The starting design is a nanobody (VHH) modelled against a bacterial AlpA family phage regulatory protein.

Target sequence: MKQHQAPIPVHGLLRLPQVLSMILISKSAWWEGCRTGRYPKPVKLGPRTTVWRAEDIAAFIENLGRQGENHE

Starting nanobody: EVQLLESGGGEVQPGGSLRLSCAASGFTSETGMTSWYRQAPGKQREWVSVILMFNIELYAESVKGRFTISRDNAKNTLYLQMSSLRAEDTAVYYCAKFVYVSGKYRRYWGQGTLVTVKP

Structure prediction before any mutation:
């Protein structure tokens, strides 16, 4: 059974390796896109801890899929 | 050949429940996400829910607390458990899979399954 319960965790925060496993672009290209506003902006949880909201990553992937359809 | 096949739609009374399934076949990429969308008559298709890597479940605000997404990886099947259904949930429900293929992302759609909630 599930452990405890207060369900609304930090679920939906993704670290860079998790993001890159879903998007399959280089680390440097990802950061460049984030810096220029083409890709979702990160959230800093601390000086060395940067995450992305899962909602933003899902929307980004959806947008990439939509662009691929238009290319067809 | 890739294919997505939705099932489980039907007519239901307000407050009722349905479970939708989306069976996937022919996909060779393991990178991607599978989502539910819906399209009510005369409206644009809208996102409903997605399950990501690490079992992160996301829901549109209009369905939070009433719908639950899940998957069975052994069967390559995505589910949407719908509860407390309302008339505004009437729509054709589609699954979509986003995969990286040949250097770009593609979105594949199923054929849709109709859910009708009688007023």
């Amino acid at each position: 059974m599930k452990q405890h319960q207060a369900p609304i965790p930090v679920h939906g925060l993704l670290r860079l390796p998790q993001v890159l496993s879903m998007i399959l672009i280089s680390k440097s290209a990802w950061w460049e896109g984030c810096r220029t506003g083409r890709y979702p902006k990160p959230v800093k949880l601390g000086p060395r801890t940067t995450v992305w909201r899962a909602e933003d990553i899902a929307a980004f992937i959806e947008n990439l899929g939509r662009q691929g359809e238009n290319h067809e | 050949e890739v294919q997505l096949l939705e099932s489980g739609g039907g007519e239901v009374q307000p407050g009722g429940s349905l479970r939708l399934s989306c069976a996937a076949s022919g996909f060779t990429s393991e990178t991607g996400m599978t989502s539910w969308y819906r399209q009510a008559p005369g409206k644009q298709r809208e996102w409903v829910s997605v399950i990501l890597m690490f079992n992160i479940e996301l829901y549109a605000e209009s369905v939070k607390g009433r719908f639950t997404i899940s998957r069975d990886n052994a069967k390559n099947t995505l589910y949407l458990q719908m509860s407390s259904l309302r008339a505004e949930d009437t729509a054709v429900y589609y699954c979509a899979k986003f995969v990286y293929v040949s250097g770009k992302y593609r979105r594949y759609w199923g054929q849709g399954t109709l859910v009708t909630v009688k007023p």

All structures and binding changes here are computational predictions, not experimental observations. Numbering is sequential along each chain and follows no antibody scheme.

The binder lies along the target helix running from A54 to E69. Binder M33 and F98 cover target I61 and E62, framework Y37 hydrogen-bonds to that same glutamate, and basic CDR3 residues form salt bridges with target E69 and E72. CDR2 reaches across to target L14, Q18 and M22, while binder T31 and Y100 meet target L24.

## Mutant 1: M53L and L58D

In the binder's CDR2, M53 rests against target S21 and M22, and L58 against target A54 and E55. The pair of mutations is computed to be unfavorable, so the starting design stays. No reliable pose emerges, but an aspartate beside target E55 could plausibly replace a nonpolar contact with charge repulsion.

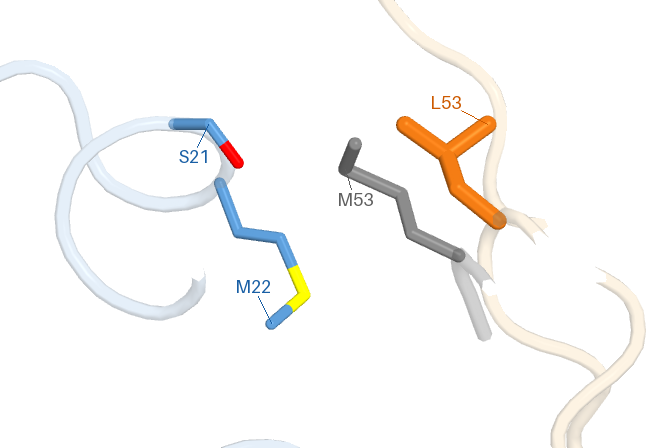
Binder M53L is overlaid on the earlier pose, with the old side chain gray, the new one orange, and target S21 and M22 blue. Here and below, any dashes link polar atoms that lie close in one sampled model; only those that persist from model to model count as bonds in the text.

## Mutant 2: L58S and R107K

Binder L58 contacts target A54 and E55, while binder R107 lies along target G65 and R66 and forms a salt bridge with E69. This mutant is computed to be unfavorable and is dropped. Its placement is uncertain. Serine may cover too little surface, or lysine may preserve arginine's charge without matching its reach.

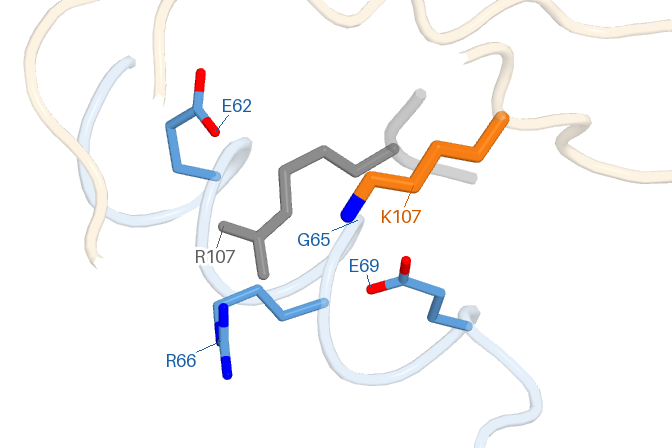
Binder R107K is shown with target E62, G65, R66 and E69.

## Mutant 3: M33S and R106Y

Binder M33 sits among target A58, I61 and E62, and binder R106 pairs with target E72. Replacing both is computed to be unfavorable, and the starting design stands. Without a dependable pose, lost methionine packing and a lost salt bridge are both possible explanations.

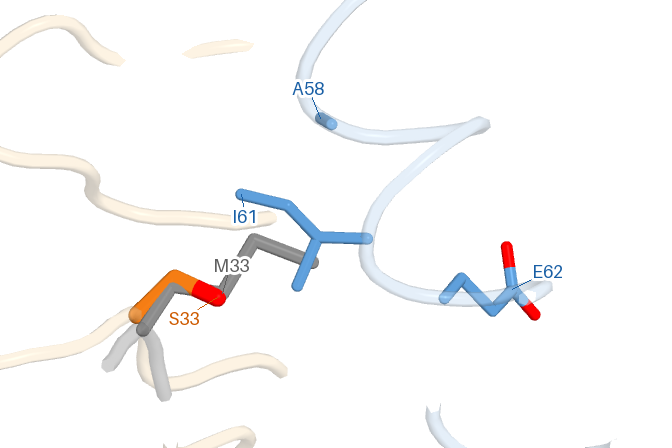
Binder M33S is laid onto the earlier pose beside target A58, I61 and E62.

## Mutant 4: E30Y and M53K

Binder E30, in CDR1, has no steady partner, whereas binder M53 touches target S21 and M22. The combination is computed to be favorable and becomes the best design so far. The pose shifts, with Y30 settling against target L24 and K53 retaining contact with target M22. An aromatic ring probably suits the leucine better than glutamate does, though neither mutation is tested alone.

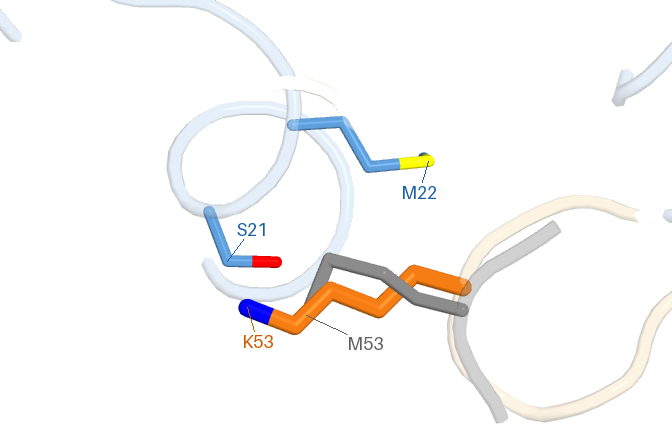
Binder M53K appears next to target S21 and M22.

## Mutant 5: K53S and F98G

Binder K53 contacts target M22, and the ring of binder F98 covers target I61, E62 and G65. Shrinking both is computed to be unfavorable, so neither mutation is kept. The model cannot place this mutant reliably. Removing the ring likely leaves a gap over the helix, and serine may fall short of target M22.

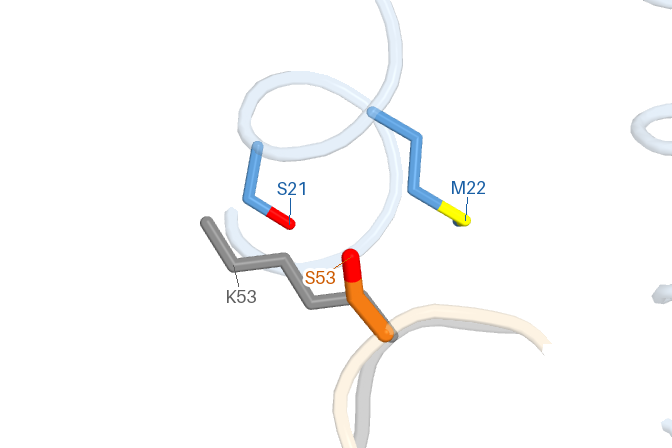
Binder K53S is drawn with target S21 and M22.

## Mutant 6: F54L and K104E

Binder F54 leans on target Q18, while binder K104 has no stable contact in the current pose. The mutant is computed to be strongly unfavorable and is discarded. Its contacts are unresolved. Leucine may be a poor substitute for the flat ring, or the new glutamate may be repelled by the target's acidic C-terminal end.

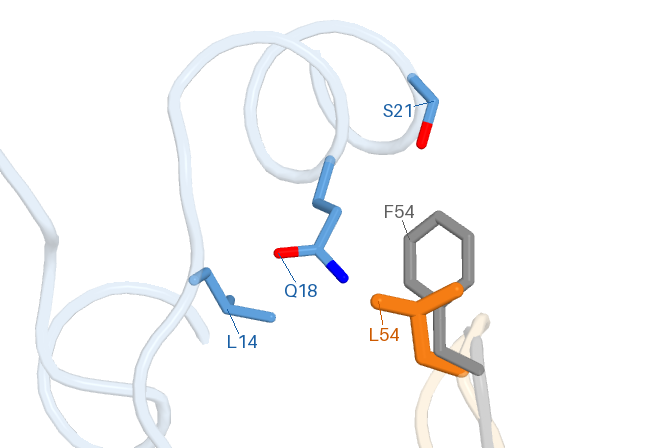
Binder F54L is superimposed on the earlier pose near target L14, Q18 and S21.

## Mutant 7: F98R and R106Y

Binder F98 lies over target I61, E62 and G65, and binder R106 now only grazes target G65 and G68. Together the mutations are computed to be unfavorable, leaving the best design so far unchanged. No trustworthy pose results. One possible cost is burying a charge against target I61, even with E62 nearby.

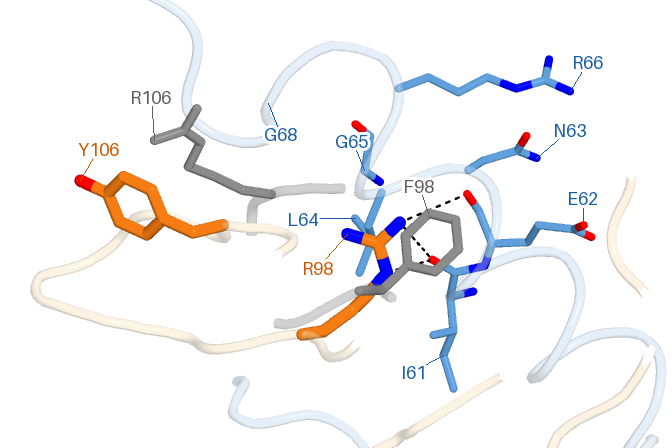
Binder F98R and R106Y are shown along the target helix, including I61, E62, G65 and G68.

## Mutant 8: Y30F and G32L

In CDR1, binder Y30 touches target L24, and binder G32 makes no lasting contact. This pair is computed to be strongly favorable, and both mutations carry forward.

F30 contacts target M22 and L24, and L32 reaches target I23 and I61. Binder L52 and F54 also gain contact with target M22, although binder Y105 loses a hydrogen bond to the backbone of target L24. The leucine plausibly fills a hydrophobic space that glycine leaves empty, but its share of the gain is not isolated.

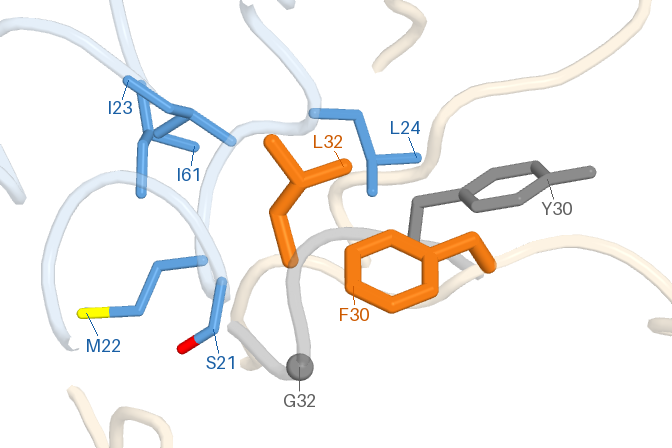
Binder Y30F and G32L are shown with target S21, M22, I23, L24 and I61, with the old binder laid onto the new pose.

## Mutant 9: L32Y and F54E

Binder L32 bridges target I23 and I61, and binder F54 meets target Q18 and M22. The result is computed to be strongly unfavorable, so L32 and F54 remain. With no clear pose, the reasons are tentative: tyrosine may be too bulky for the space, and glutamate would put a charge beside nonpolar target M22.

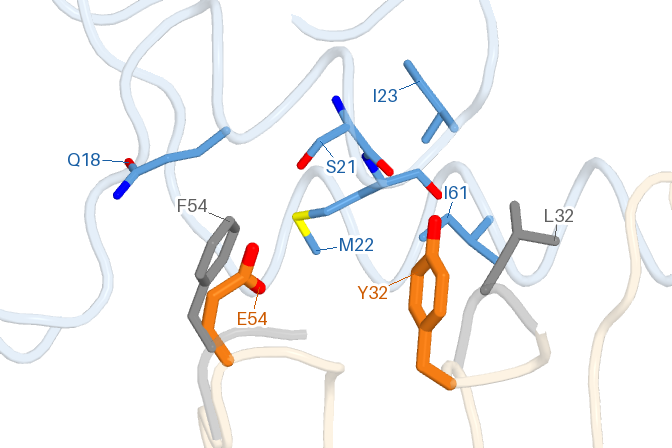
Binder F54E and L32Y are overlaid on the earlier pose with target Q18, S21, M22, I23 and I61.

## Mutant 10: F30Y and S102N

Binder F30 rests on target M22 and L24, while binder S102 has no regular partner. The change is computed to be roughly neutral and is not adopted. Y30 touches target L24 and hydrogen-bonds to the backbone of S21 and M22. Binder N102 stays unengaged, and binder R106 gains a salt bridge with target E72. These polar contacts may only repay the cost of displacing water.

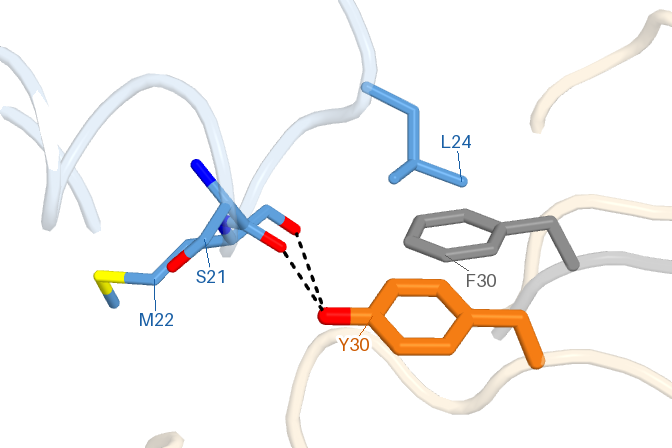
Binder F30Y is shown beside target S21, M22 and L24.

## Mutant 11: V50I and I56V

Binder V50 just brushes target A58, and binder I56 contacts target L14. These conservative mutations are computed to be unfavorable and are set aside. I50 now sits against target A58, but V56 only skims target L14 and A54. The loosened contact with L14 may outweigh the closer fit at A58.

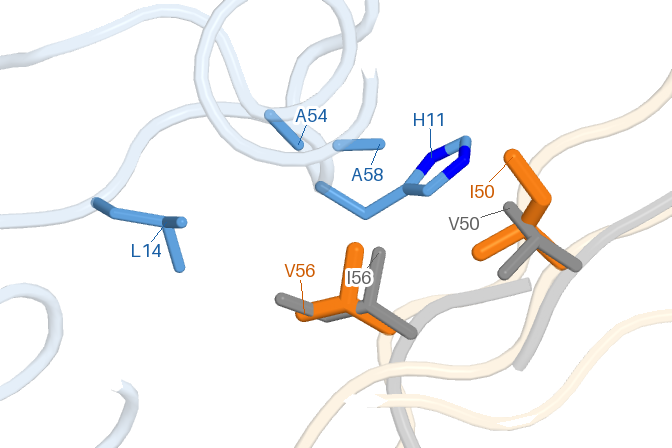
Binder I56V and V50I appear with target H11, L14, A54 and A58.

## Mutant 12: R106L and R107H

Binder R106 lightly touches target G65 and G68. Its neighbor R107 runs past target R66, forms salt bridges with E62 and E69, and shares a backbone hydrogen bond with G65. Replacing both arginines is computed to be strongly unfavorable, so they stay. The pose is undetermined, but a shorter, mostly uncharged histidine is unlikely to sustain those salt bridges.

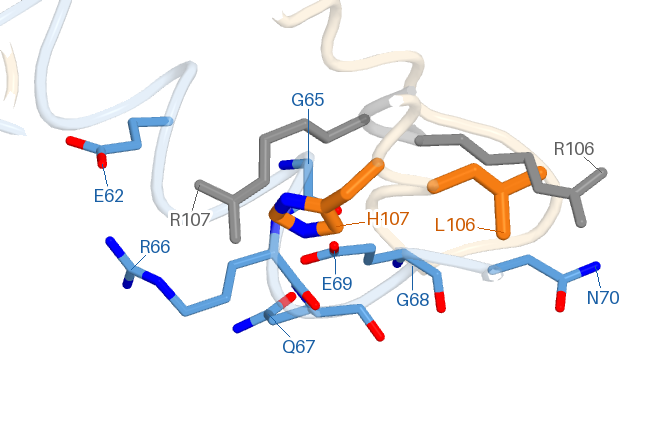
Binder R107H and R106L are laid onto the earlier pose near target E62, G65, R66, G68 and E69.

## Mutant 13: L52Y and R107K

Binder L52 lies between target M22 and A58, and binder R107 pairs with target E62 and E69. This mutant is computed to be strongly unfavorable and goes no further. It has no convincing pose. Tyrosine may crowd the leucine's site, and lysine may also contribute, since mutant 2 shares R107K.

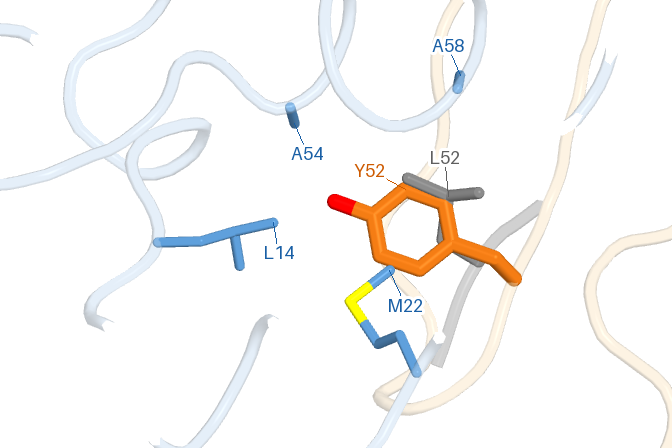
Binder L52Y is superimposed on the earlier pose among target L14, M22, A54 and A58.

## Mutant 14: F30P and Y105D

Binder F30 covers target M22 and L24, and binder Y105 leans against target L64. Exchanging both rings is computed to be strongly unfavorable, and the best design so far holds. The new contacts cannot be assigned. Proline may distort CDR1, while aspartate is probably a poor partner for the target leucine.

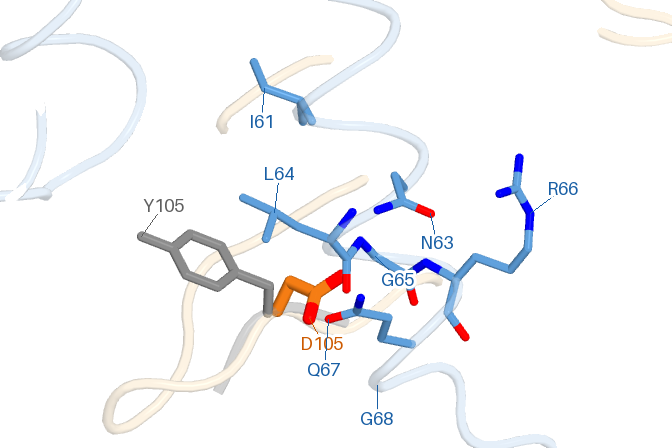
Binder Y105D is overlaid on the earlier pose near target I61, L64, G65 and G68.

## Mutant 15: K53M and F98K

Binder K53 touches target M22, and binder F98 sits over target I61, E62 and G65. The combination is computed to be strongly unfavorable and is not kept.

In a shifted pose, M53 contacts target S21 and M22. K98 lies against target I61 and L64 and hydrogen-bonds to the backbone of E62 and L64. Meanwhile, binder R107 loses its contacts with target G65 and R66 and its salt bridge with E69. The new hydrogen bonds apparently cannot make up for the missing ring and the displaced arginine, though K53M may share the cost.

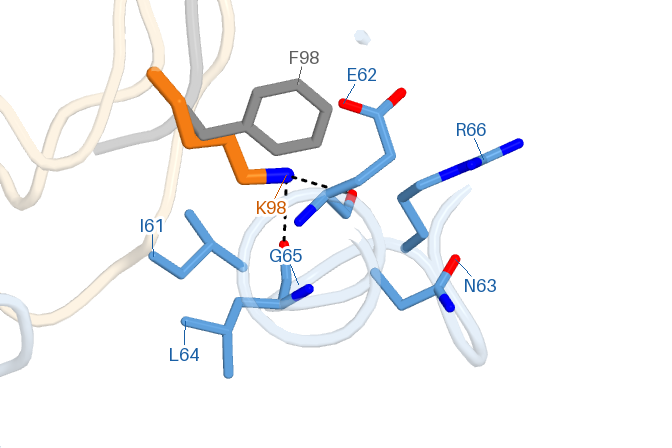
Binder F98K is shown against target residues I61 through R66.

## Mutant 16: F30Y and V50H

Binder F30 contacts target M22 and L24, while binder V50 scarcely reaches target A58. The pair is computed to be favorable and becomes the best design so far.

Y30 keeps the ring's contacts and adds hydrogen bonds to the backbone of target S21 and M22, and H50 rests against target A58. Binder L32 loses touch with target I23, and binder R107 loses its salt bridge with target E62. Because F30Y is roughly neutral alongside S102N, fuller coverage of A58 by histidine is a plausible source of the gain, but V50H is never tested alone.

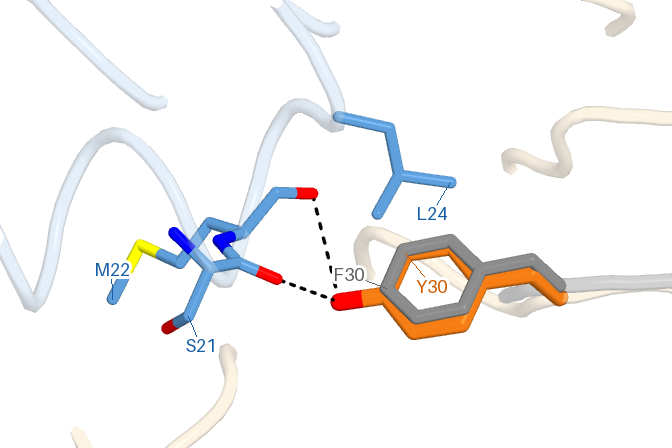
Binder F30Y is drawn with target S21, M22 and L24.

## The final design

Mutant 16 is the overall best. It differs from the start by E30Y, G32L, V50H and M53K, a set computed to be strongly favorable, and its interface is predicted with confidence.

Final nanobody: EVQLLESGGGEVQPGGSLRLSCAASGFTSYTLMTSWYRQAPGKQREWVSHILKFNIELYAESVKGRFTISRDNAKNTLYLQMSSLRAEDTAVYYCAKFVYVSGKYRRYWGQGTLVTVKP

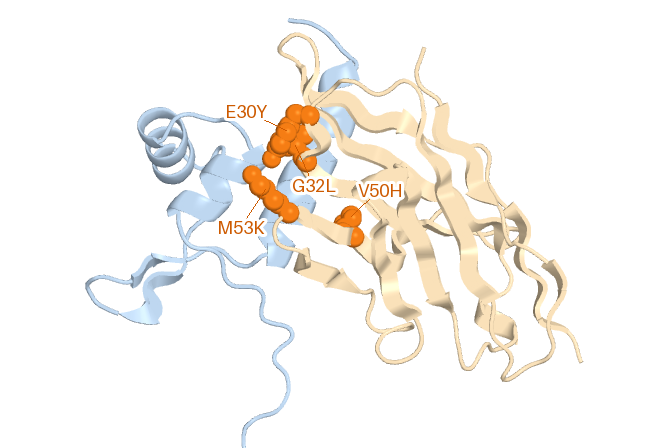
The whole final complex is shown with the target pale blue, the binder pale orange, and side chains that differ from the start as orange spheres.

## What this target wants from a binder

The predictions favor broad, mostly nonpolar coverage of target M22 and L24 and of the helix face carrying A58, I61 and G65. Since mutations come in pairs, preferences at single positions remain inferences.

Around target M22 and L24, the model favors tyrosine or phenylalanine at binder position 30, supported by L52, K53, F54 and Y100. Binder I56 extends that surface to target L14. Along the helix, it favors flexible nonpolar chains at binder L32, M33 and L58, and rings at H50, F98 and Y105. Binder Y37 supplies a hydrogen bond to target E62. Arginine appears preferred at binder position 107, although its salt bridges are absent from the final design and so may not fully explain that preference.

The predictions disfavor combinations that shrink binder positions 33, 56 or 98, put tyrosine in place of L32 or L52, or introduce proline at 30. They also argue against acidic side chains at binder positions 54, 58, 104 and 105, and against basic ones at 98.